Researcher: The target is a PqqD family protein from an Anaerolineales bacterium, possibly one domain of the full sequence. The binder is an antibody Fv, a VH and a VL, with each chain numbered sequentially from its first residue.
Target sequence: MTSQLIPAPPAGVISRRLDNETILVSPDAGKIRVLNEVGSHIWQLINGQNNVAAIEAALTAHYNVAPEQVRQDVRAFLDDLTRRGLLEWQTVNTA
Starting design, VH then VL: VH: EVQLVESGGGLVQPGGSLRLSCAASGFTIRHLTIHWVRQAPGKGLEWVAKILPDSSKTYYADSVKGRFTISADTSKNTAYLQMNSLRAEDTAVYYCSRLRLGYVVYTMAYWGQGTLVTVSS VL: DIQMTQSPSSLSASVGDRVTITCRASQDIDDDLAWYQQKPGKAPKLLIYSAELLYSGVPSRFSGSRSGTDFTLTISSLQPEDFATYYCQQEFDRIRSTFGQGTKVEIK

Predicted starting complex, target first:
Amino acid sequence: MTSQLIPAPPAGVISRRLDNETILVSPDAGKIRVLNEVGSHIWQLINGQNNVAAIEAALTAHYNVAPEQVRQDVRAFLDDLTRRGLLEWQTVNTA
Amino acid sequence: EVQLVESGGGLVQPGGSLRLSCAASGFTIRHLTIHWVRQAPGKGLEWVAKILPDSSKTYYADSVKGRFTISADTSKNTAYLQMNSLRAEDTAVYYCSRLRLGYVVYTMAYWGQGTLVTVSS
Amino acid sequence: DIQMTQSPSSLSASVGDRVTITCRASQDIDDDLAWYQQKPGKAPKLLIYSAELLYSGVPSRFSGSRSGTDFTLTISSLQPEDFATYYCQQEFDRIRSTFGQGTKVEIK
């Protein structure tokens, strides 16, 4: 995946924040995934308006960690959500 | 670079107390779950406790509940495990660990070197 | 509590052998399982997460698989540095982590 792609919630995926965790529910198979505190933070940034680079920068600043660690972990997480049908991707529009 | 350094282990008599420290560098512990995991000599790994961000919640294995207390001091970027009423079966190397970022579960990607606690009369 | 049963408890193998280690969960845990490698006197290292996904920097000879509640770690061609003890860990329970009892891989 490239840093310019924009992740977004798929239609019909429902989320609910409970304390430091987020529960994602897929309507198709009734699959439920619980995100830890970091996954929840990333999910709040998944609104169809932040590209991958913006998400990585926000986490780097918040957790005070090396950008390399953030890049590896965030992209692995977004790939995992995509594999599970809990994430979709918007292409960058060109005029 | 992420580092976790445990300290405070030693020899203690049954019924005694000990406080372990887990000094963190390369990240801010306030925002991330920290675990303690122990390993008795020649035995496997056993999860002991965890503390969620901002010390919002703490959880303990049944074997230590009521005797151990996990805490964190944000100003020192350090987590602690206060161990009271120690028993011989608490003898172990104690590791602290941190989850990987951006994950669904609490996978322990970063570990310290461990500190040995020996409970013996 | 979710219990994780590893088998075998130990095995002997030669460099170049294909090695498989099994971990069985006492209930459905989806793919929320991790594999760790531990060498004597060292902290565990993460190898596999989400049952099948290779952690960064881990050699491709390591792989994970799932069939229901049975999980397998495979080393396709054992290397000298792979002699260690391997642990599975369930990650399904949001509160408690449970490790398998470990599998020691020894040189033949």
How does this design sit?

Modeller: It covers two target helices, a neighbouring strand and nearby loops. VH does most of the work. In CDR-H1, His31 and Leu32 lie against target Tyr63, and Thr33 hydrogen-bonds target Glu37. In CDR-H3, Arg100 pairs with target Asp73, Leu101 rests on Val38 and Val70, Val104 reaches Arg33, Leu35 and Phe77, and the loop's backbone hydrogen-bonds target Asn36. VL adds charge: Asp30 and Asp32 face target Arg33, Asp31 faces Arg84, and Arg94 faces Glu21. All of this, structures and binding outcomes alike, is computed, and none of it is an experimental finding.

Researcher: Start with VH Leu99Ile. Leu99 sits in CDR-H3 and only grazes target Asn36, Glu37 and Val38. Suppose this mutation were present: would the binder become a poorer one?

Modeller: No, the prediction is about as good as before, so the parent stays. Ile99 grazes the same three residues. The likely reason is that one aliphatic side chain has replaced another of equal size.

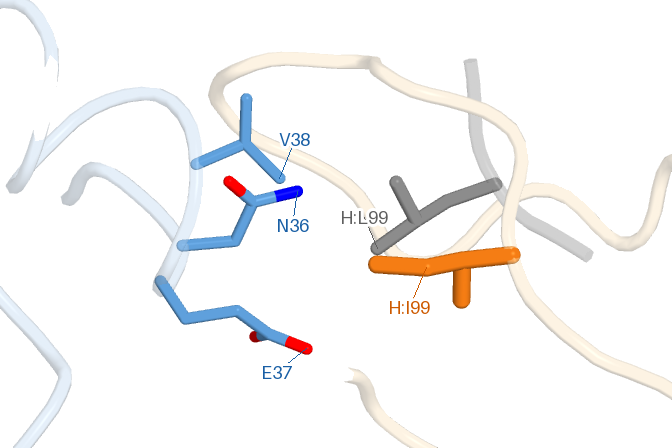
VH Leu99Ile beside target Asn36, Glu37 and Val38: old side chain gray, new one orange, target residues blue. Each close-up shows one of several predicted models, with close polar atoms joined by dashes; the description keeps to bonds found in a majority of the models.

Researcher: Next, VL Arg94Glu in CDR-L3. Arg94 forms a salt bridge with target Glu21 and also touches Val34. Tell me plainly, does it help or harm?

Modeller: It harms, by prediction, and the parent is kept. Glu94 now sits near target Glu21, acid beside acid. Attraction has probably become repulsion, and new salt bridges from VL Asp30 and Asp32 don't make up for it.

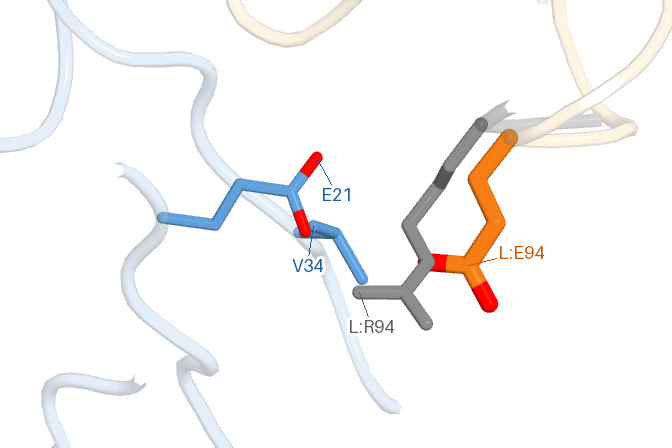
VL Arg94Glu, with target Glu21 and Val34.

Researcher: Now two neighbours in CDR-H3, VH Gly102Leu + Tyr103Val. Gly102 skims target Val38, Ile42 and Phe77, while Tyr103 hydrogen-bonds Asn36 through its backbone. After these mutations, is binding going down?

Modeller: Yes, it is predicted to go down, and the parent is unchanged. Both residues hydrogen-bond Asn36 through their backbones, and Val103 gains contact with Val38 and Phe77. Elsewhere, though, VH Arg98 loses its hydrogen bond to target Gln69. Perhaps the added bulk shifts the loop, but the pair can't be separated.

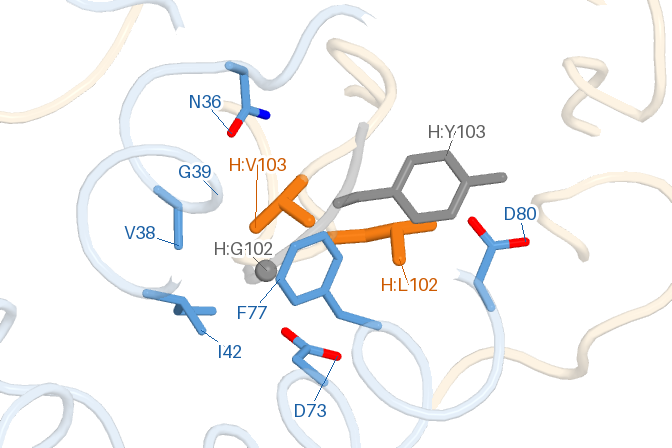
VH Gly102Leu + Tyr103Val, with target Asn36, Val38, Ile42, Asp73 and Phe77 among the residues drawn.

Researcher: VH Arg100Met removes the CDR-H3 arginine that pairs with target Asp73. Up, down or flat?

Modeller: Flat, as modelled, so the parent stays. Met100 still lies against Asp73, without the salt bridge. That charge pair is probably not essential here, since contact by an uncharged side chain seems to serve as well.

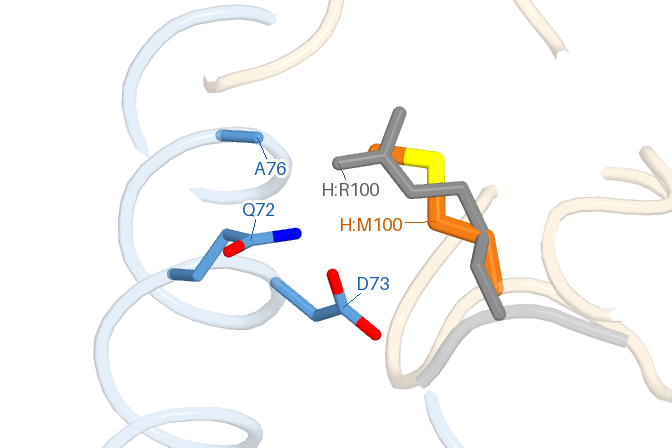
VH Arg100Met, with target Gln72, Asp73 and Ala76.

Researcher: A candidate with three mutations: VH Arg98Thr + VL Asp30Trp + VL Leu53Tyr. Arg98 hydrogen-bonds target Gln69, Asp30 pairs with Arg33, and Leu53 brushes Asp80 and Arg83. Would this be a poorer binder?

Modeller: Yes, a poorer one is predicted, and the parent holds. Thr98 reaches nothing on the target. Trp30 covers Lys31, Ile32 and Arg33, and Tyr53 covers Arg83. The new aromatic contacts may not repay the lost polar ones, but no single mutation can be blamed.

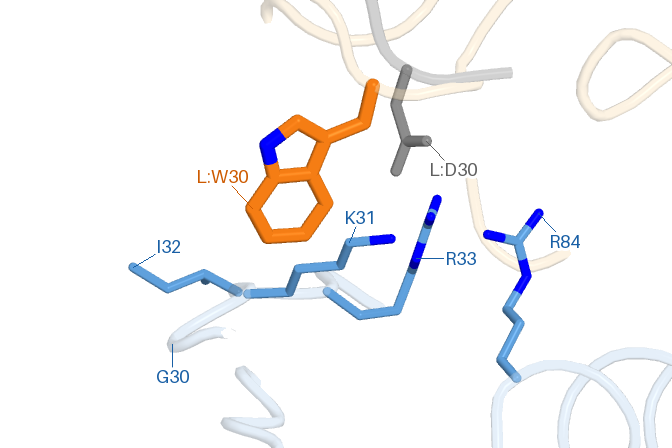
VL Asp30Trp from this candidate, with target Lys31, Ile32, Arg33 and Arg84.

Researcher: VH Arg98Ile + Tyr110Phe, both in CDR-H3. Arg98 hydrogen-bonds target Gln69, and Tyr110 rests against the same residue. Does the pair help or harm?

Modeller: It harms, according to the model, and the parent remains. Neither new side chain keeps a lasting contact with the target, and VH Leu101 also comes away from Gln69. Isoleucine can't hydrogen-bond Gln69 through its side chain, which may be part of the cost.

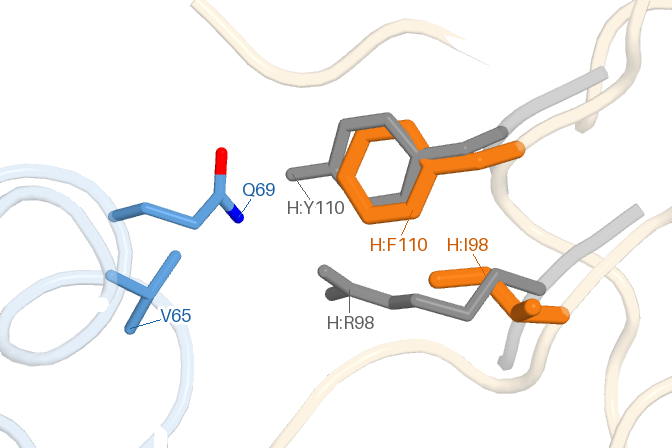
VH Arg98Ile + Tyr110Phe, with target Val65 and Gln69.

Researcher: VH His31Tyr + Ser56Lys + Tyr103Ser. His31 hydrogen-bonds target His62 and lies on Tyr63, Ser56 hydrogen-bonds Asn20, and Tyr103 uses its backbone to hold Asn36. Is binding going down with these?

Modeller: No, it is predicted to go up, and this candidate becomes the parent. Tyr31 still covers His62 and Tyr63, Lys56 makes no lasting contact, and Ser103 keeps the backbone hydrogen bond. Nearby, VH Leu52 now meets Asn20 and Glu37, and Lys57 meets Asp19. A larger aromatic ring at 31 plausibly suits Tyr63, though the three mutations share the credit.

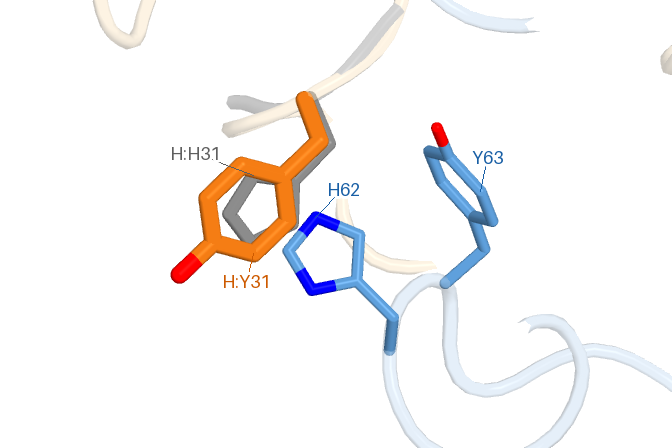
VH His31Tyr from this candidate, with target His62 and Tyr63.

Researcher: On that new parent, VL Asp31Leu. Asp31 makes a salt bridge with target Arg84 from CDR-L1. Up, down or flat?

Modeller: Flat in the prediction, so the parent stays. Leu31 lies along Arg84 instead, and neighbouring VL Asp32 forms a salt bridge with that arginine. The nearby acid probably covers for the lost charge.

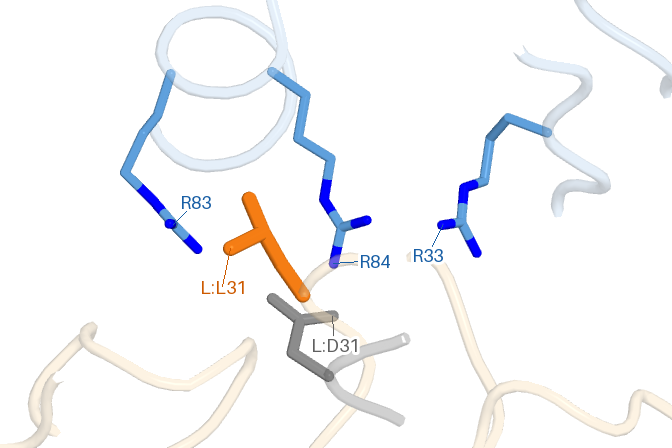
VL Asp31Leu, with target Arg33, Arg83 and Arg84.

Researcher: VH Leu101Ser + VL Glu52Phe. Leu101 touches target Val38, Val70 and Asp73, and its backbone hydrogen-bonds Asp73. Glu52 is just within reach of Arg83. Suppose both were present: a poorer binder?

Modeller: Yes, poorer by prediction, and the parent is kept. Ser101 loses all its lasting contacts, while Phe52 gains Arg83. Serine is small and polar, so it probably can't fill leucine's greasy place, though the two mutations were only tried together.

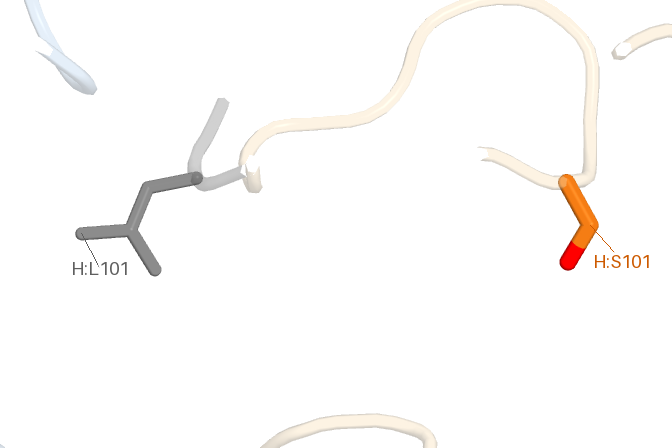
VH Leu101Ser, with the old binder laid onto the new pose; no target residue is close enough to be drawn.

Researcher: Back to position 99, with VH Leu99Tyr. The leucine still only skirts target Asn36, Glu37 and Val38. Help or harm?

Modeller: It helps, the model predicts, and this candidate is the new parent. Tyr99 hydrogen-bonds Glu37 and lies against Val38. Tyrosine brings both an aromatic ring and a polar group, which likely suits an acid next to a valine. Leucine and isoleucine offer only the greasy half.

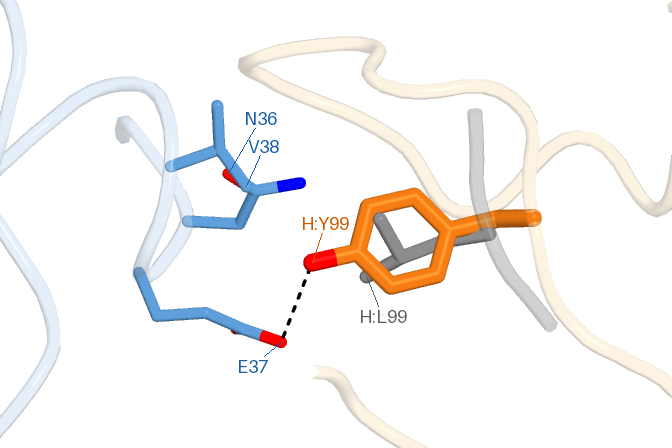
VH Leu99Tyr, with target Asn36, Glu37 and Val38.

Researcher: VH Arg100Phe + Val104Leu. Arg100 pairs with target Asp73, and Val104 now touches only Arg33. Is binding going down?

Modeller: No, the prediction is that it rises, and the parent changes again. Phe100 lies against Asp73. Leu104 spreads over Arg33, Leu35, Phe77, Asp80, Leu81 and Arg84, with a backbone hydrogen bond to Asn36. The longer aliphatic side chain probably fills a mostly greasy pocket better, but the gain belongs to the pair.

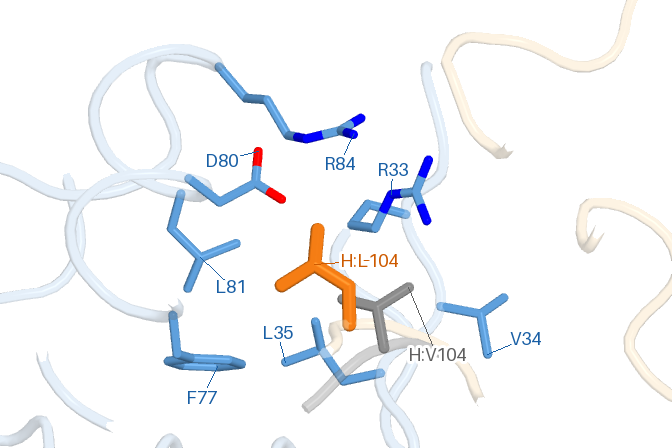
VH Val104Leu from this candidate, with target Arg33, Leu35, Phe77, Asp80, Leu81 and Arg84 among the residues drawn.

Researcher: VH Thr28Ser + Leu104Pro. Thr28 leans on target Tyr63, and Leu104 has the broad contacts just described. Up, down or flat?

Modeller: Down, as predicted, so the parent stays. Ser28 hydrogen-bonds Tyr63 backbone to backbone. Pro104 keeps only the backbone hydrogen bond to Asn36, and every side-chain contact there is gone. That lost greasy contact is the likelier cause, though the candidate doesn't isolate it.

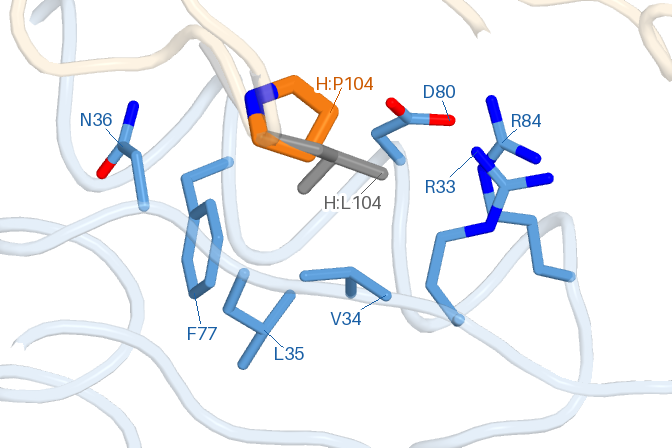
VH Leu104Pro from this candidate, with target Arg33, Leu35, Asn36, Phe77, Asp80 and Arg84 among the residues drawn.

Researcher: VH Leu32Arg + Gly102Tyr + VL Tyr49Phe. Leu32 rests on target Tyr63, Gly102 lies near Asp73, Ala76 and Phe77, and Tyr49 sits near Ala76 and Asp80. Would this binder be poorer?

Modeller: Yes, far poorer in the prediction, and the parent remains. Tyr102 gains Val38, Ile42, Val70 and Phe77, but Arg32 and Phe49 make only fringe contact. VH Tyr31 loses His62, and Leu52 loses Asn20 and Glu37. The bulk at 102 may cost more contact elsewhere than it brings, but three mutations are mixed here.

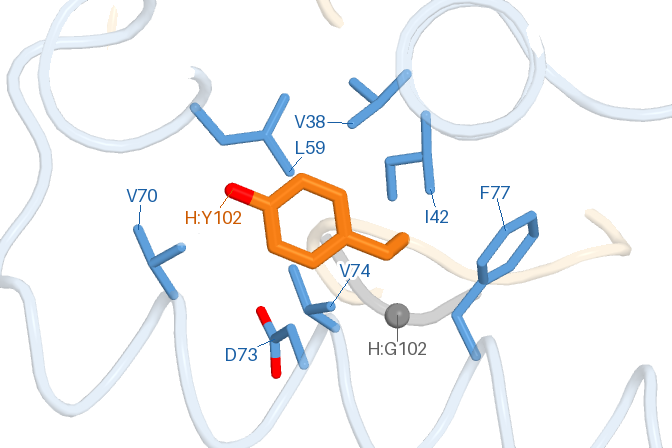
VH Gly102Tyr from this candidate, with target Val38, Ile42, Val70, Asp73 and Phe77 among the residues drawn.

Researcher: VH Gly102Glu + Ser103Asn + VL Asp31Gly. Gly102 is as before, Ser103 holds Asn36 through its backbone, and Asp31 now pairs with Arg83. Help or harm?

Modeller: Harm, and a large one by prediction; the parent is kept. Glu102 hydrogen-bonds Asn36, but Asn103, Leu104 and Val105 all lose their backbone hydrogen bonds to it, and Gly31 has no charge to offer. The loop has probably moved, though which mutation moved it is unclear.

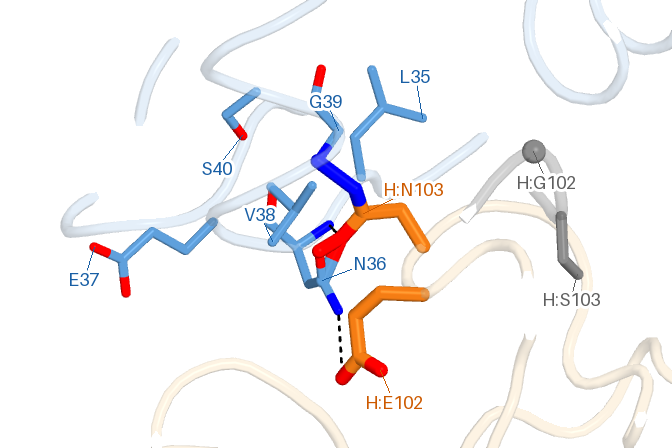
VH Gly102Glu + Ser103Asn, with the old binder laid onto the new pose and target Asn36, Glu37 and Val38 among the residues drawn.

Researcher: VH Ser103His alone. Ser103 still hydrogen-bonds target Asn36 through its backbone. Is binding going down?

Modeller: Yes, far down in the prediction, and the parent stands. His103 keeps that backbone hydrogen bond, and VL Ser50 even gains one to Arg84. The contacts don't explain so large a drop.

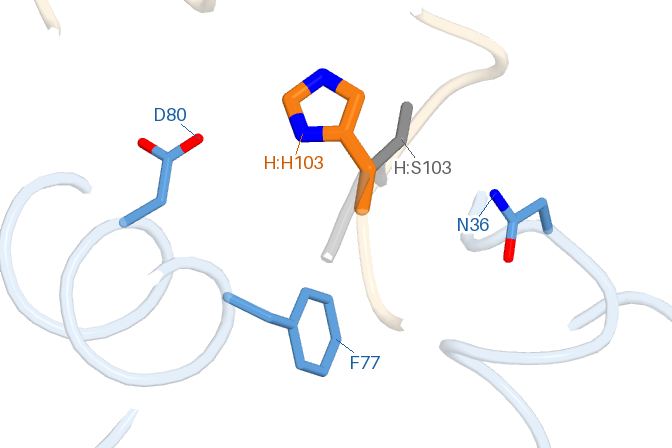
VH Ser103His, with target Asn36, Phe77 and Asp80.

Researcher: So which design ends up best?

Modeller: The one carrying VH His31Tyr, Ser56Lys, Leu99Tyr, Arg100Phe, Tyr103Ser and Val104Leu, with VL unchanged. It is predicted to bind far better than the start.
Final design, VH then VL: VH: EVQLVESGGGLVQPGGSLRLSCAASGFTIRYLTIHWVRQAPGKGLEWVAKILPDSKKTYYADSVKGRFTISADTSKNTAYLQMNSLRAEDTAVYYCSRYFLGSLVYTMAYWGQGTLVTVSS VL: DIQMTQSPSSLSASVGDRVTITCRASQDIDDDLAWYQQKPGKAPKLLIYSAELLYSGVPSRFSGSRSGTDFTLTISSLQPEDFATYYCQQEFDRIRSTFGQGTKVEIK

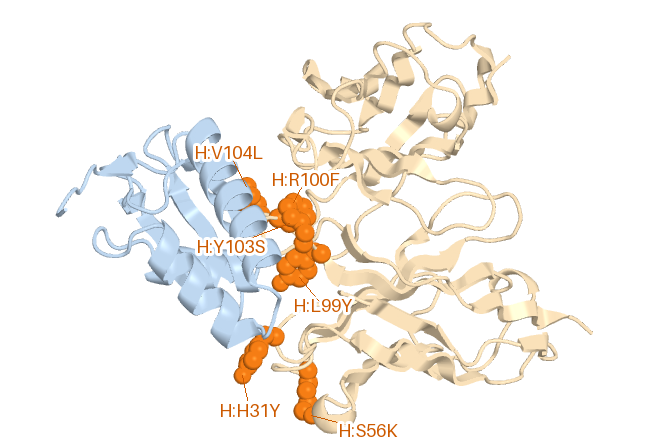
The whole final complex, target pale blue and binder pale orange, with the side chains that differ from the start as orange spheres.

Researcher: What does this target want from a binder?

Modeller: The predictions favor a CDR-H3 that is greasy at its contact points and small at its turn. VH 104 wants a leucine among Leu35, Phe77 and Leu81; proline there came with a loss. VH 101 seems to want leucine too, and serine is best avoided. VH 99 wants tyrosine, for Glu37 and Val38. VH 100 tolerates losing its charge, and phenylalanine serves in the best design.

Keep glycine at VH 102: leucine, tyrosine and glutamate all came with losses, though never alone. Keep serine at 103 in this final setting, where histidine alone is predicted to be very costly. Arginine at 98 looks worth keeping for Gln69, since both replacements came in poorer candidates. In CDR-H1, an aromatic residue at 31 and leucine at 32 suit Tyr63.

On VL, match charge with charge: acids at 30 to 32 toward Arg33, Arg83 and Arg84, with some slack at 31, and a basic residue at 94 toward Glu21. Above all, avoid an acid at 94.